# Side-chain swaps in a nanobody designed against a Cro/Cl family regulator

The target was a Cro/Cl family transcriptional regulator from Gammaproteobacteria.

Target sequence: MNDIQRAIHIIGTNRLAKACRVKHPSVNKWGKAGRLPRTEWTGETRYAEVIEQLSEGRVTVKELLRLPHRPPR

Starting nanobody, numbered sequentially along the chain: QVQLVESGGGLVQAGGSLRLSCAASGAISSIVLMTWFRQAPGKEREFVAAVLWDYGQTTYLPSVKGRFTISRDNAKNTVYLQMSSLKPEDTAVYYCGGRVSSSRYGSEPYYYWGQGTQVTVSS

The predicted pose of the binder on its target:
């Protein structure tokens, strides 16, 4: 279970989607990909901070911004 | 708090190369992600590249991928942007950004910026 899936498990898809002001498919996509969208890297969005707060620190910003483990290239 | 200082900008002919540096100081252990942005006169600020501080994973603006390389030297707390095959449209002020981790939402800035360094590419 990746860190995004762990956050979704702790928080719930509906609650996470509402707090981030996104649709359920976006949250499910993040969980499947194991990463937040590129806007988190560009500074356009702050989903990681919202998710950390909702998880009560059980999943951190540092964990949420990591990219999935790279498979053999 | 974190301080970021850019350097390495200048004037270069099209097709040339430059290496930008961003030296970080202060509470650097909290840095998670370092970015480069650019802003040309009359345009919106544009993301260029980012690197995850601990893991070295990178992402790029599609138009610069293959021409620009972001890298880090953790021993010197410095991030670099190696720019090659420069084009006049790369002319901009380049800003270094740093995203920090925080357990207290809203208690301090989560994103820090340098003052910028000018890059001018002549045709």
């Amino acid at each position: 279970m990746n860190d995004i899936q762990r956050a979704i498990h702790i928080i719930g898809t509906n609650r996470l989607a509402k707090a981030c002001r996104v649709k359920h498919p976006s949250v499910n996509k993040w969980g499947k990909a194991g990463r937040l969208p590129r806007t988190e890297w560009t500074g356009e969005t702050r989903y990681a901070e919202v998710i950390e707060q909702l998880s009560e620190g059980r999943v951190t910003v540092k964990e949420l911004l990591r990219l999935p483990h790279r498979p053999p290239r | 708090q974190v301080q970021l200082v850019e350097s390495g900008g200048g004037l270069v002919q099209a097709g040339g190369s430059l290496r930008l540096s961003c030296a970080a100081s202060g509470a650097i252990s909290s840095i998670v992600l370092m970015t480069w942005f650019r802003q040309a006169p009359g345009k919106e600020r544009e993301f260029v590249a980012a690197v995850l501080w601990d893991y070295g994973q990178t992402t790029y603006l599609p138009s610069v991928k293959g021409r620009f390389t972001i890298s880090r030297d953790n021993a010197k707390n410095t991030v670099y942007l190696q720019m090659s095959s420069l084009k006049p449209e790369d002319t901009a002020v380049y800003y270094c950004g740093g995203r920090v981790s925080s357990s207290r939402y809203g208690s301090e800035p989560y994103y820090y910026w340098g003052q910028g360094t000018q890059v001018t590419v002549s045709s």

Every structure, gain, loss and neutral result described here was computed rather than measured.

## The CDR3 loop

The first variant carried p.Arg99Asn in the binder's CDR3. The starting design could not be placed reliably on the target, so Arg99 had no assignable partners. The swap was predicted to weaken binding and was dropped. Placement remained uncertain, leaving no structural explanation.

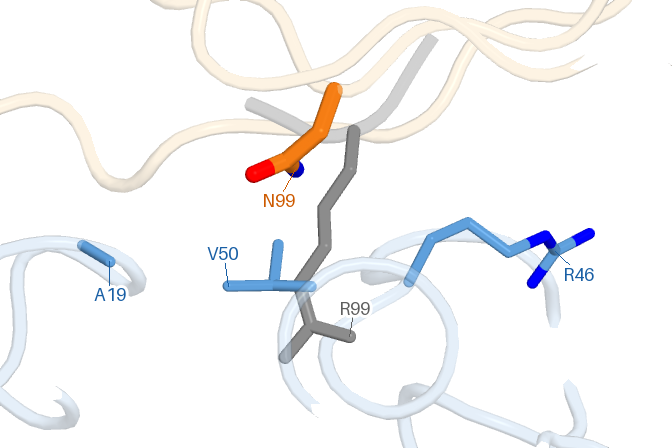
The p.Arg99Asn site, with the old binder superposed on the new pose, the old side chain gray, the new one orange, and target Ala19, Arg46 and Val50 blue. These views use one predicted model apiece and draw its polar contacts as dashes; the description keeps to bonds found in a majority of the models.

Also in CDR3, p.Tyr111Trp replaced a tyrosine whose contacts were likewise undefined. This variant was predicted to bind more tightly and became the baseline, the design on which further swaps were made. A defined complex emerged, with Trp111 against target Thr42 and Gly43. The larger ring probably covered more of the backbone that glycine leaves exposed.

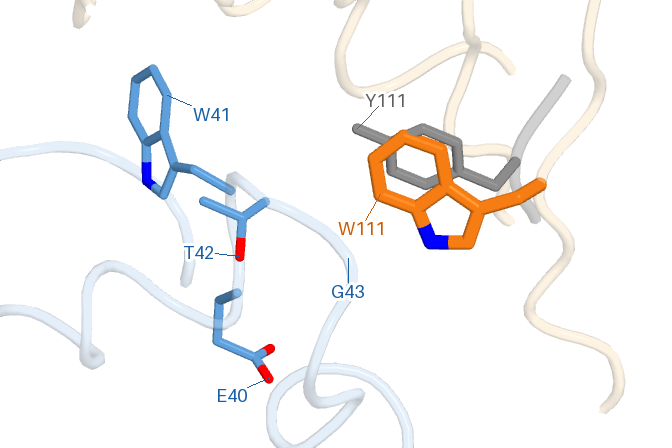
The p.Tyr111Trp swap beside target Glu40, Trp41, Thr42 and Gly43.

The pair p.Gly106Asn and p.Tyr110Trp altered CDR3 residues that lacked consistent target contacts. Together they were expected to help, and both entered the baseline. Trp110 lay against target Gly43 and Arg46, Asn106 grazed Arg46, and the backbone of binder Tyr105 gained a hydrogen bond to that arginine. An indole suits arginine's flat, charged end, but neither swap was tested alone.

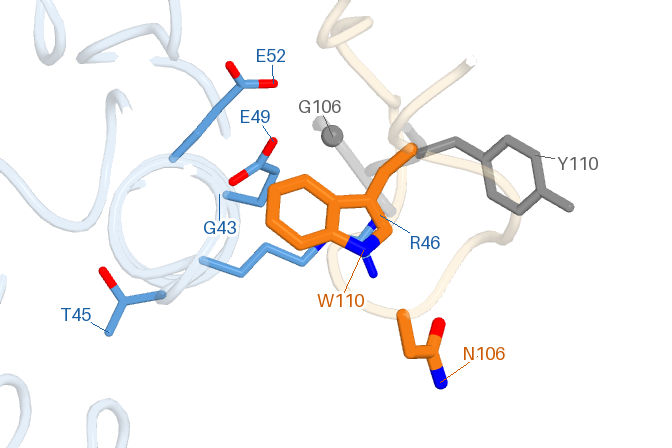
The p.Tyr110Trp and p.Gly106Asn swaps with target Gly43, Thr45, Arg46, Glu49 and Glu52.

## Around target Trp41, Lys62 and Arg66

The next variant combined p.Leu33Gln in CDR1, where leucine rested on target Trp41, with p.Glu108Asp in CDR3, where glutamate brushed target Arg46. Predicted binding was far weaker, and the pair was discarded. No reliable complex remained. A polar amide may have spoiled the hydrophobic contact with Trp41, although the shorter acid could also have contributed.

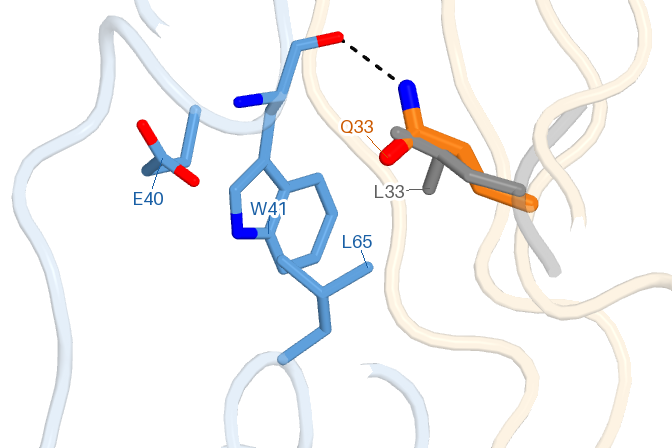
The p.Leu33Gln swap with target Glu40, Trp41 and Leu65.

In CDR2, p.Tyr55Asp removed a ring that lay against target Arg66. It was expected to hurt badly and was not kept. The binder lost its defined placement, suggesting that an opposite charge on a short side chain could not replace a broad aromatic surface beside this arginine.

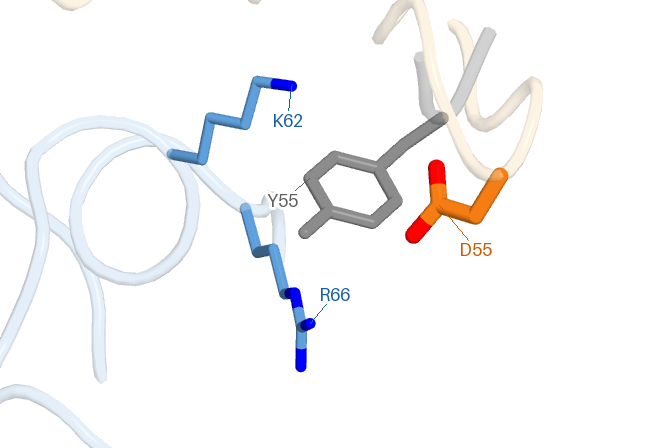
The p.Tyr55Asp swap near target Lys62 and Arg66.

The CDR1 swap p.Ile31Leu changed a residue in marginal contact with target Lys62. Predicted binding was essentially unchanged, and the baseline stood. Leu31 made the same glancing contact, consistent with a peripheral position. The hydrogen bond from binder Tyr105 to target Arg46 disappeared without evident cost.

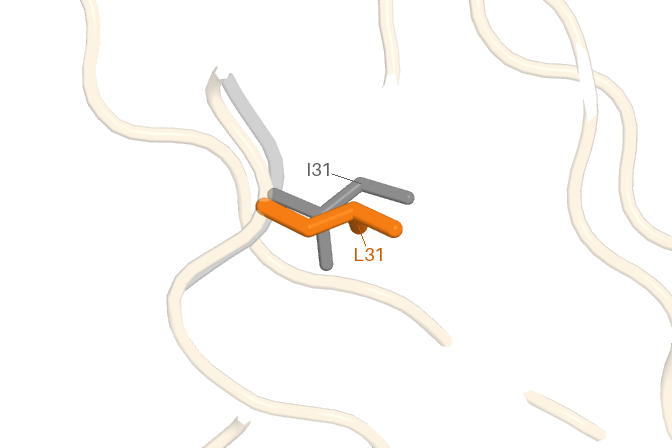
The p.Ile31Leu swap, with no target residue close enough to draw.

## Aromatic positions in CDR3 and CDR2

Binder Tyr105 touched target Glu49 and Gln53 in addition to its backbone bond to Arg46, and p.Tyr105Phe removed its hydroxyl. The expected effect was neutral, so tyrosine stayed. Phe105 retained only the Gln53 contact, implying that the others contributed little.

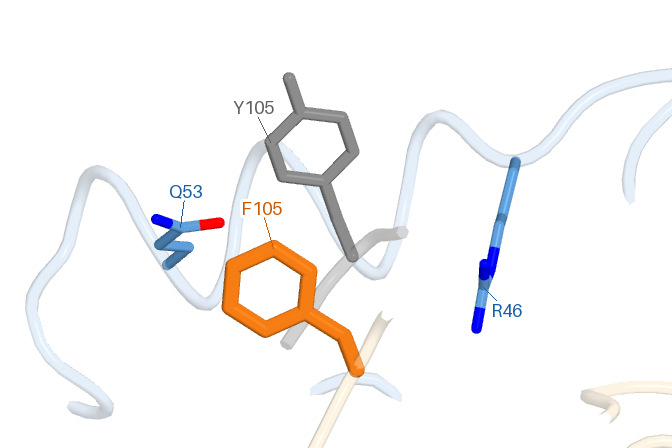
The p.Tyr105Phe swap with target Arg46 and Gln53, the old binder superposed on the new pose.

At the same position, p.Tyr105Arg was paired with p.Trp111Phe, which shrank the ring covering target Thr42 and Gly43. The variant was predicted to bind more weakly and was set aside. Arg105 found no lasting partner, Phe111 kept both neighbours, and binder Trp110 gained contact with target Thr45. Either the lost tyrosine or the smaller ring might have been responsible.

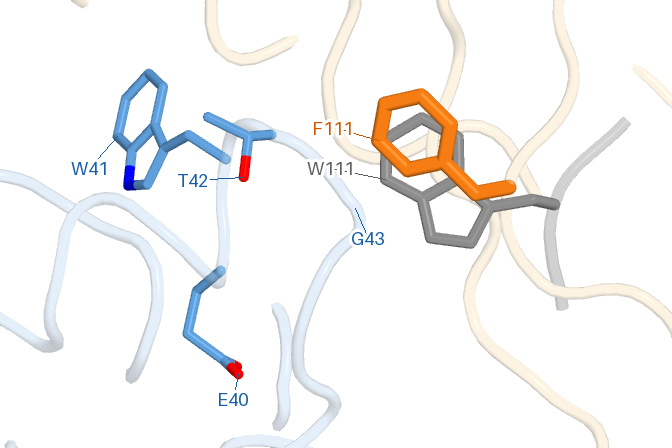
The p.Trp111Phe swap with target Glu40, Trp41, Thr42 and Gly43.

With p.Tyr55Glu and p.Trp111Glu, acids replaced the rings on target Arg66 and on target Thr42 and Gly43, respectively. The pair was predicted to weaken binding greatly and was rejected. The binder had no dependable position, plausibly because two aromatic contacts were gone and a negative charge had been placed near target Glu40.

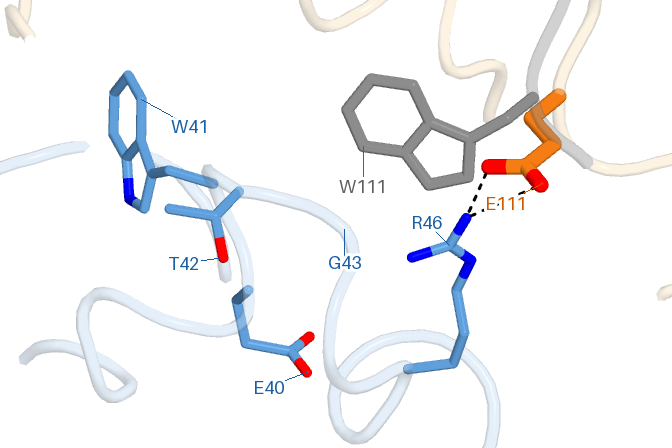
The p.Trp111Glu swap with target Glu40, Trp41, Thr42, Gly43 and Arg46.

Next, p.Tyr105Arg alone replaced the tyrosine that met target Arg46, Glu49 and Gln53. It left predicted binding about the same and was not adopted. Arg105 again lacked a consistent partner. The earlier paired loss therefore probably depended on p.Trp111Phe, pointing to ring size as important at binder position 111.

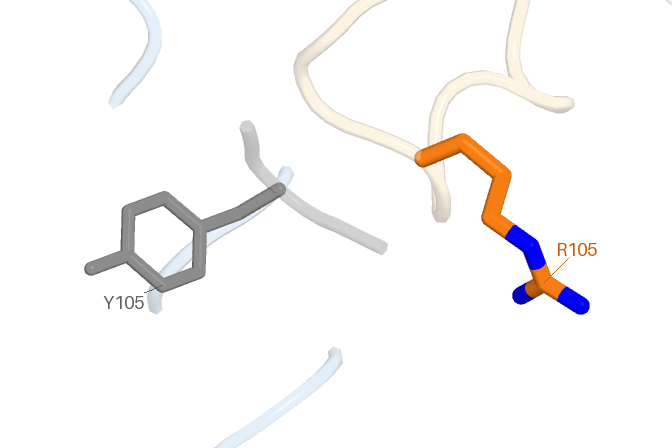
The p.Tyr105Arg swap, with the old binder superposed on the new pose and no target residue within drawing range.

## The loops facing target Glu40, Trp41 and Lys62

The swaps p.Ser29Gln in CDR1 and p.Val51Phe in CDR2 enlarged residues that skimmed target Lys62 and Trp41, respectively. No appreciable change in binding was predicted, and neither was retained. Gln29 still only skimmed Lys62, while Phe51 made no persistent contact, so the added bulk apparently missed the target.

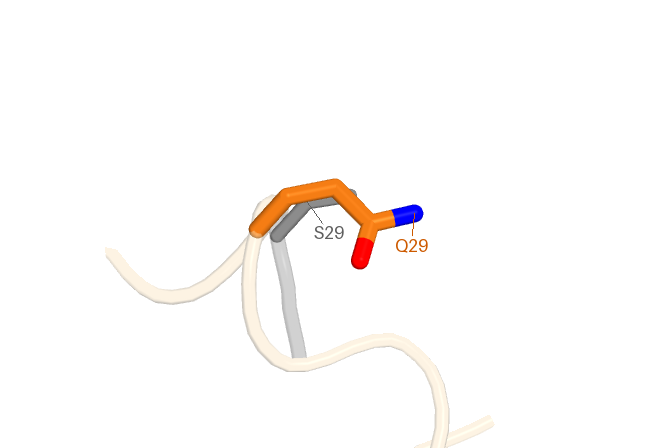
The p.Ser29Gln swap, with no target residue near enough to show.

Within CDR2, p.Leu52Asn replaced a leucine touching target Trp41, Leu65 and Arg66, and p.Thr59Met replaced a threonine touching Trp41. The combination was predicted to strengthen binding and became the baseline. Asn52 kept only Trp41, whereas Met59 reached both Trp41 and target Arg38. The backbones of binder Ser29 and Tyr60 gained hydrogen bonds to target Lys62 and Arg38, respectively, and binder Leu33 reached target Leu65. The binder seemed to have settled differently, though neither swap could be credited separately.

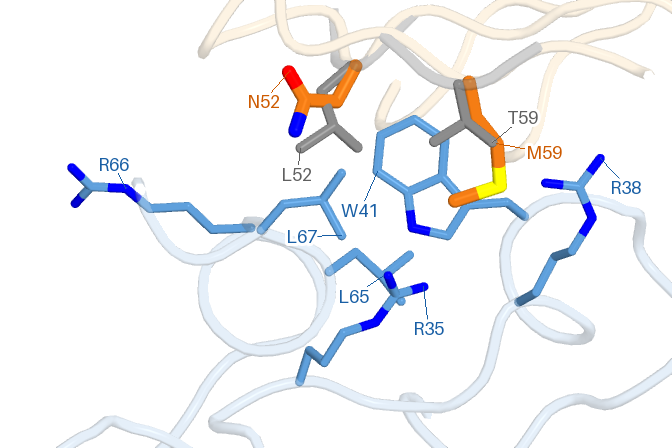
The p.Leu52Asn and p.Thr59Met swaps with target Arg35, Arg38, Trp41, Leu65, Arg66 and Leu67.

Another variant introduced p.Ile31Asp at the fringe of target Lys62 and p.Tyr105Glu where tyrosine now leaned on target Glu49. It was expected to hurt severely, and the baseline was kept. The complex became uncertain. Both positions had tolerated other swaps, so the new charges were a plausible cause, perhaps through repulsion between binder Glu105 and target Glu49.

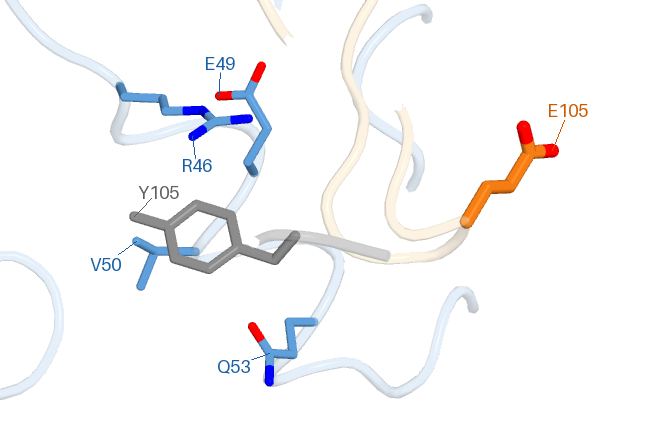
The p.Tyr105Glu swap with target Arg46, Glu49, Val50 and Gln53, the variant superposed on the earlier design's pose.

The swap p.Ala50Ser altered a CDR2 contact with target Trp41 and was combined with p.Arg99Gln. Binder Arg99 formed salt bridges with target Glu40 and Glu49, hydrogen-bonded to the Glu40 backbone and lay against target Leu65. This variant was predicted to bind far more weakly and was discarded. It could not be placed reliably. Glutamine's inability to form salt bridges offered one explanation, and a hydroxyl beside Trp41 another.

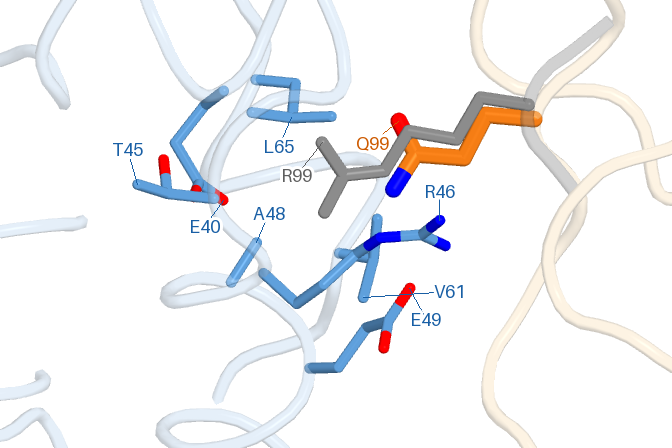
The p.Arg99Gln swap with target Glu40, Thr45, Arg46, Ala48, Glu49, Val61 and Leu65.

In the pair p.Ser29Ile and p.Val51Asp, the outgoing serine bonded to target Lys62 through its backbone, and the valine grazed target Trp41. The predicted effect was negligible, leaving the baseline in place. Both contacts survived, while binder Asn52 gained a hydrogen bond to the target Leu65 backbone and binder Tyr55 reached Lys62. Side-chain identity appeared to matter little at either swapped position.

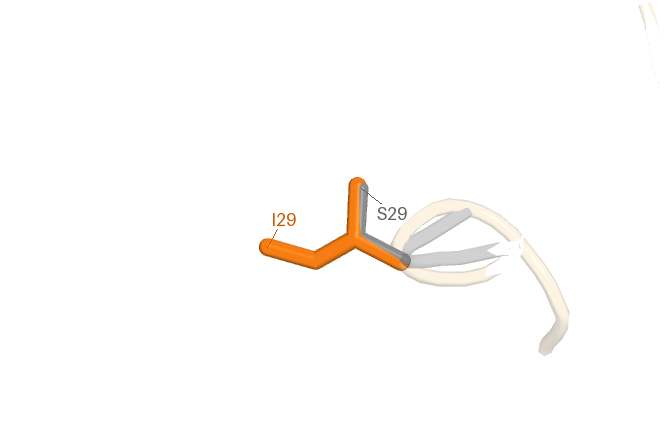
The p.Ser29Ile swap, with no target residue close enough to include.

The CDR2 swaps p.Asn52Arg and p.Asp54Asn changed an asparagine on target Trp41 and an aspartate that adjoined target Lys62 in a salt bridge. They were predicted to weaken binding sharply and were not carried forward. No well-defined complex remained. Crowding by arginine near a basic patch, loss of the salt bridge, or both could have accounted for this.

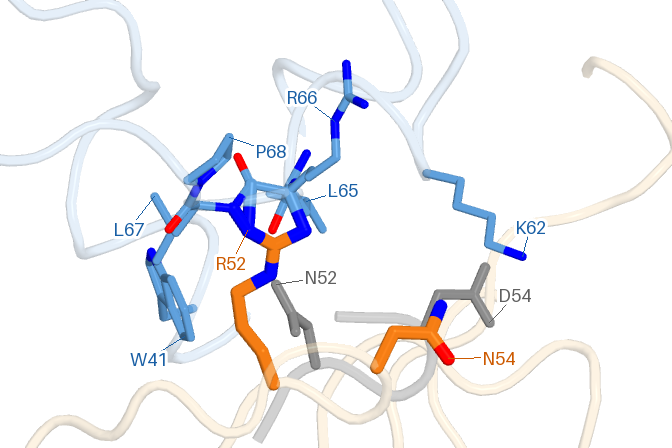
The p.Asn52Arg and p.Asp54Asn swaps with target Trp41, Lys62, Leu65, Arg66, Leu67 and Pro68.

The single swap p.Arg99Gly removed the CDR3 side chain linking target Glu40, Glu49 and Leu65. Much weaker binding was predicted, and arginine was retained. Gly99 made no stable contact, and the backbone bonds from binder Ser29 and Tyr60 also vanished. Together with the asparagine and glutamine variants, this suggested that the long, positive side chain anchored the wider interface.

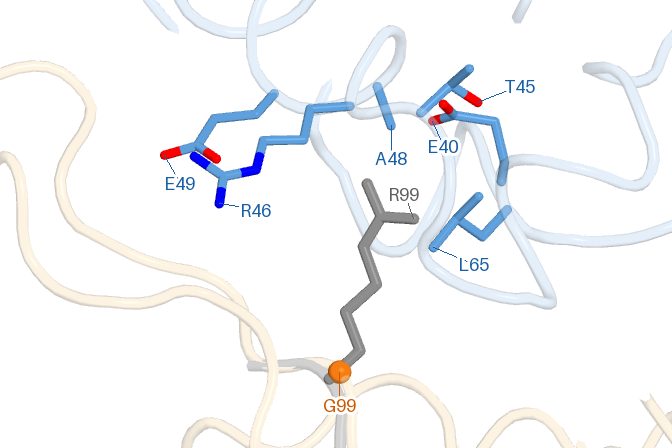
The p.Arg99Gly swap with target Glu40, Thr45, Arg46, Ala48, Glu49 and Leu65.

In CDR2, p.Asn52Ile put a hydrophobic residue in place of the amide touching target Trp41. It was expected to hurt greatly and was rejected. Ile52 still met Trp41, but binder Leu33 and Asp54 lost their packing against target Leu65 and Lys62, respectively, and binder Tyr60 lost its bond to target Arg38. Because leucine had been accommodated here, isoleucine's branching next to the backbone may have mattered in addition to the lost polarity.

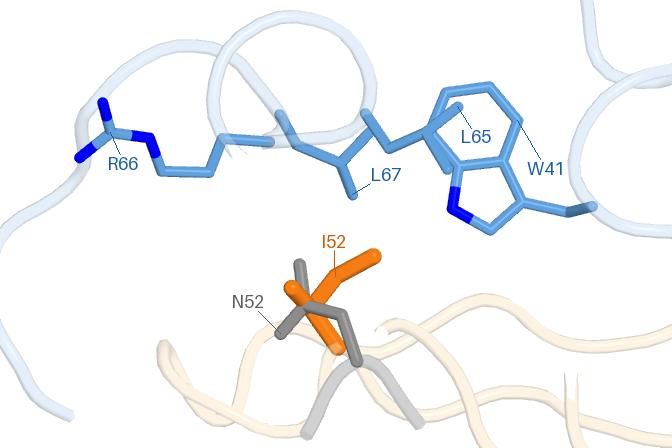
The p.Asn52Ile swap with target Trp41, Leu65, Arg66 and Leu67.

## The whole interface

The best design carried p.Leu52Asn, p.Thr59Met, p.Gly106Asn, p.Tyr110Trp and p.Tyr111Trp. It had a confidently modelled interface and was predicted to bind far more tightly than the starting nanobody.

Final sequence: QVQLVESGGGLVQAGGSLRLSCAASGAISSIVLMTWFRQAPGKEREFVAAVNWDYGQTMYLPSVKGRFTISRDNAKNTVYLQMSSLKPEDTAVYYCGGRVSSSRYNSEPWWYWGQGTQVTVSS

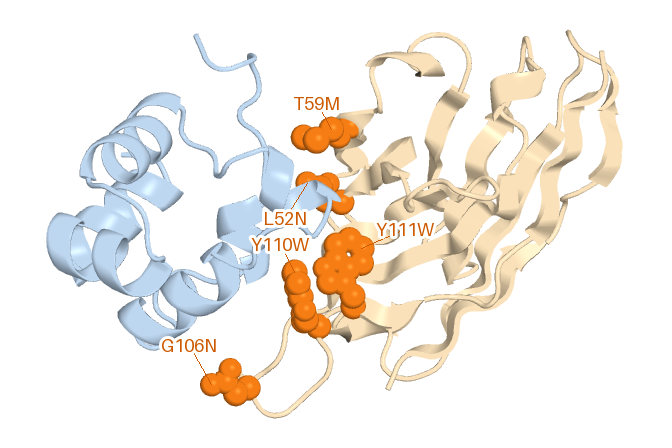
The final complex, with the target pale blue, the binder pale orange and side chains that differ from the start as orange spheres.

The predictions favored a binder with arginine at position 99, bridging target Glu40 and Glu49, and large aromatic rings at 110 and 111, covering target Thr42, Gly43, Thr45 and Arg46. The best model surrounded target Trp41 with nonpolar Leu33, Ala50 and Met59 and a compact, polar Asn52, while framework Phe37 and Phe47 met target Thr42. Along the target's Val61 to Leu67 stretch, it placed hydrophobic Val32, acidic Asp54 at Lys62, aromatic Tyr55 at Arg66 and hydrogen-bonding Gln57 at Leu67. Single swaps supported the preferences at binder positions 52, 55, 99 and 111, whereas the others rested on paired swaps or modelled contacts alone.

Binder positions 29, 31, 51 and 105 accepted several replacements without predicted gain. The predictions disfavored removing Arg99, shrinking Trp111, putting isoleucine at 52 and exchanging interface aromatics for acids, even beside a target arginine. With less certainty, they also argued against polar residues at 33 and 50, arginine at 52 and loss of the charge at 54.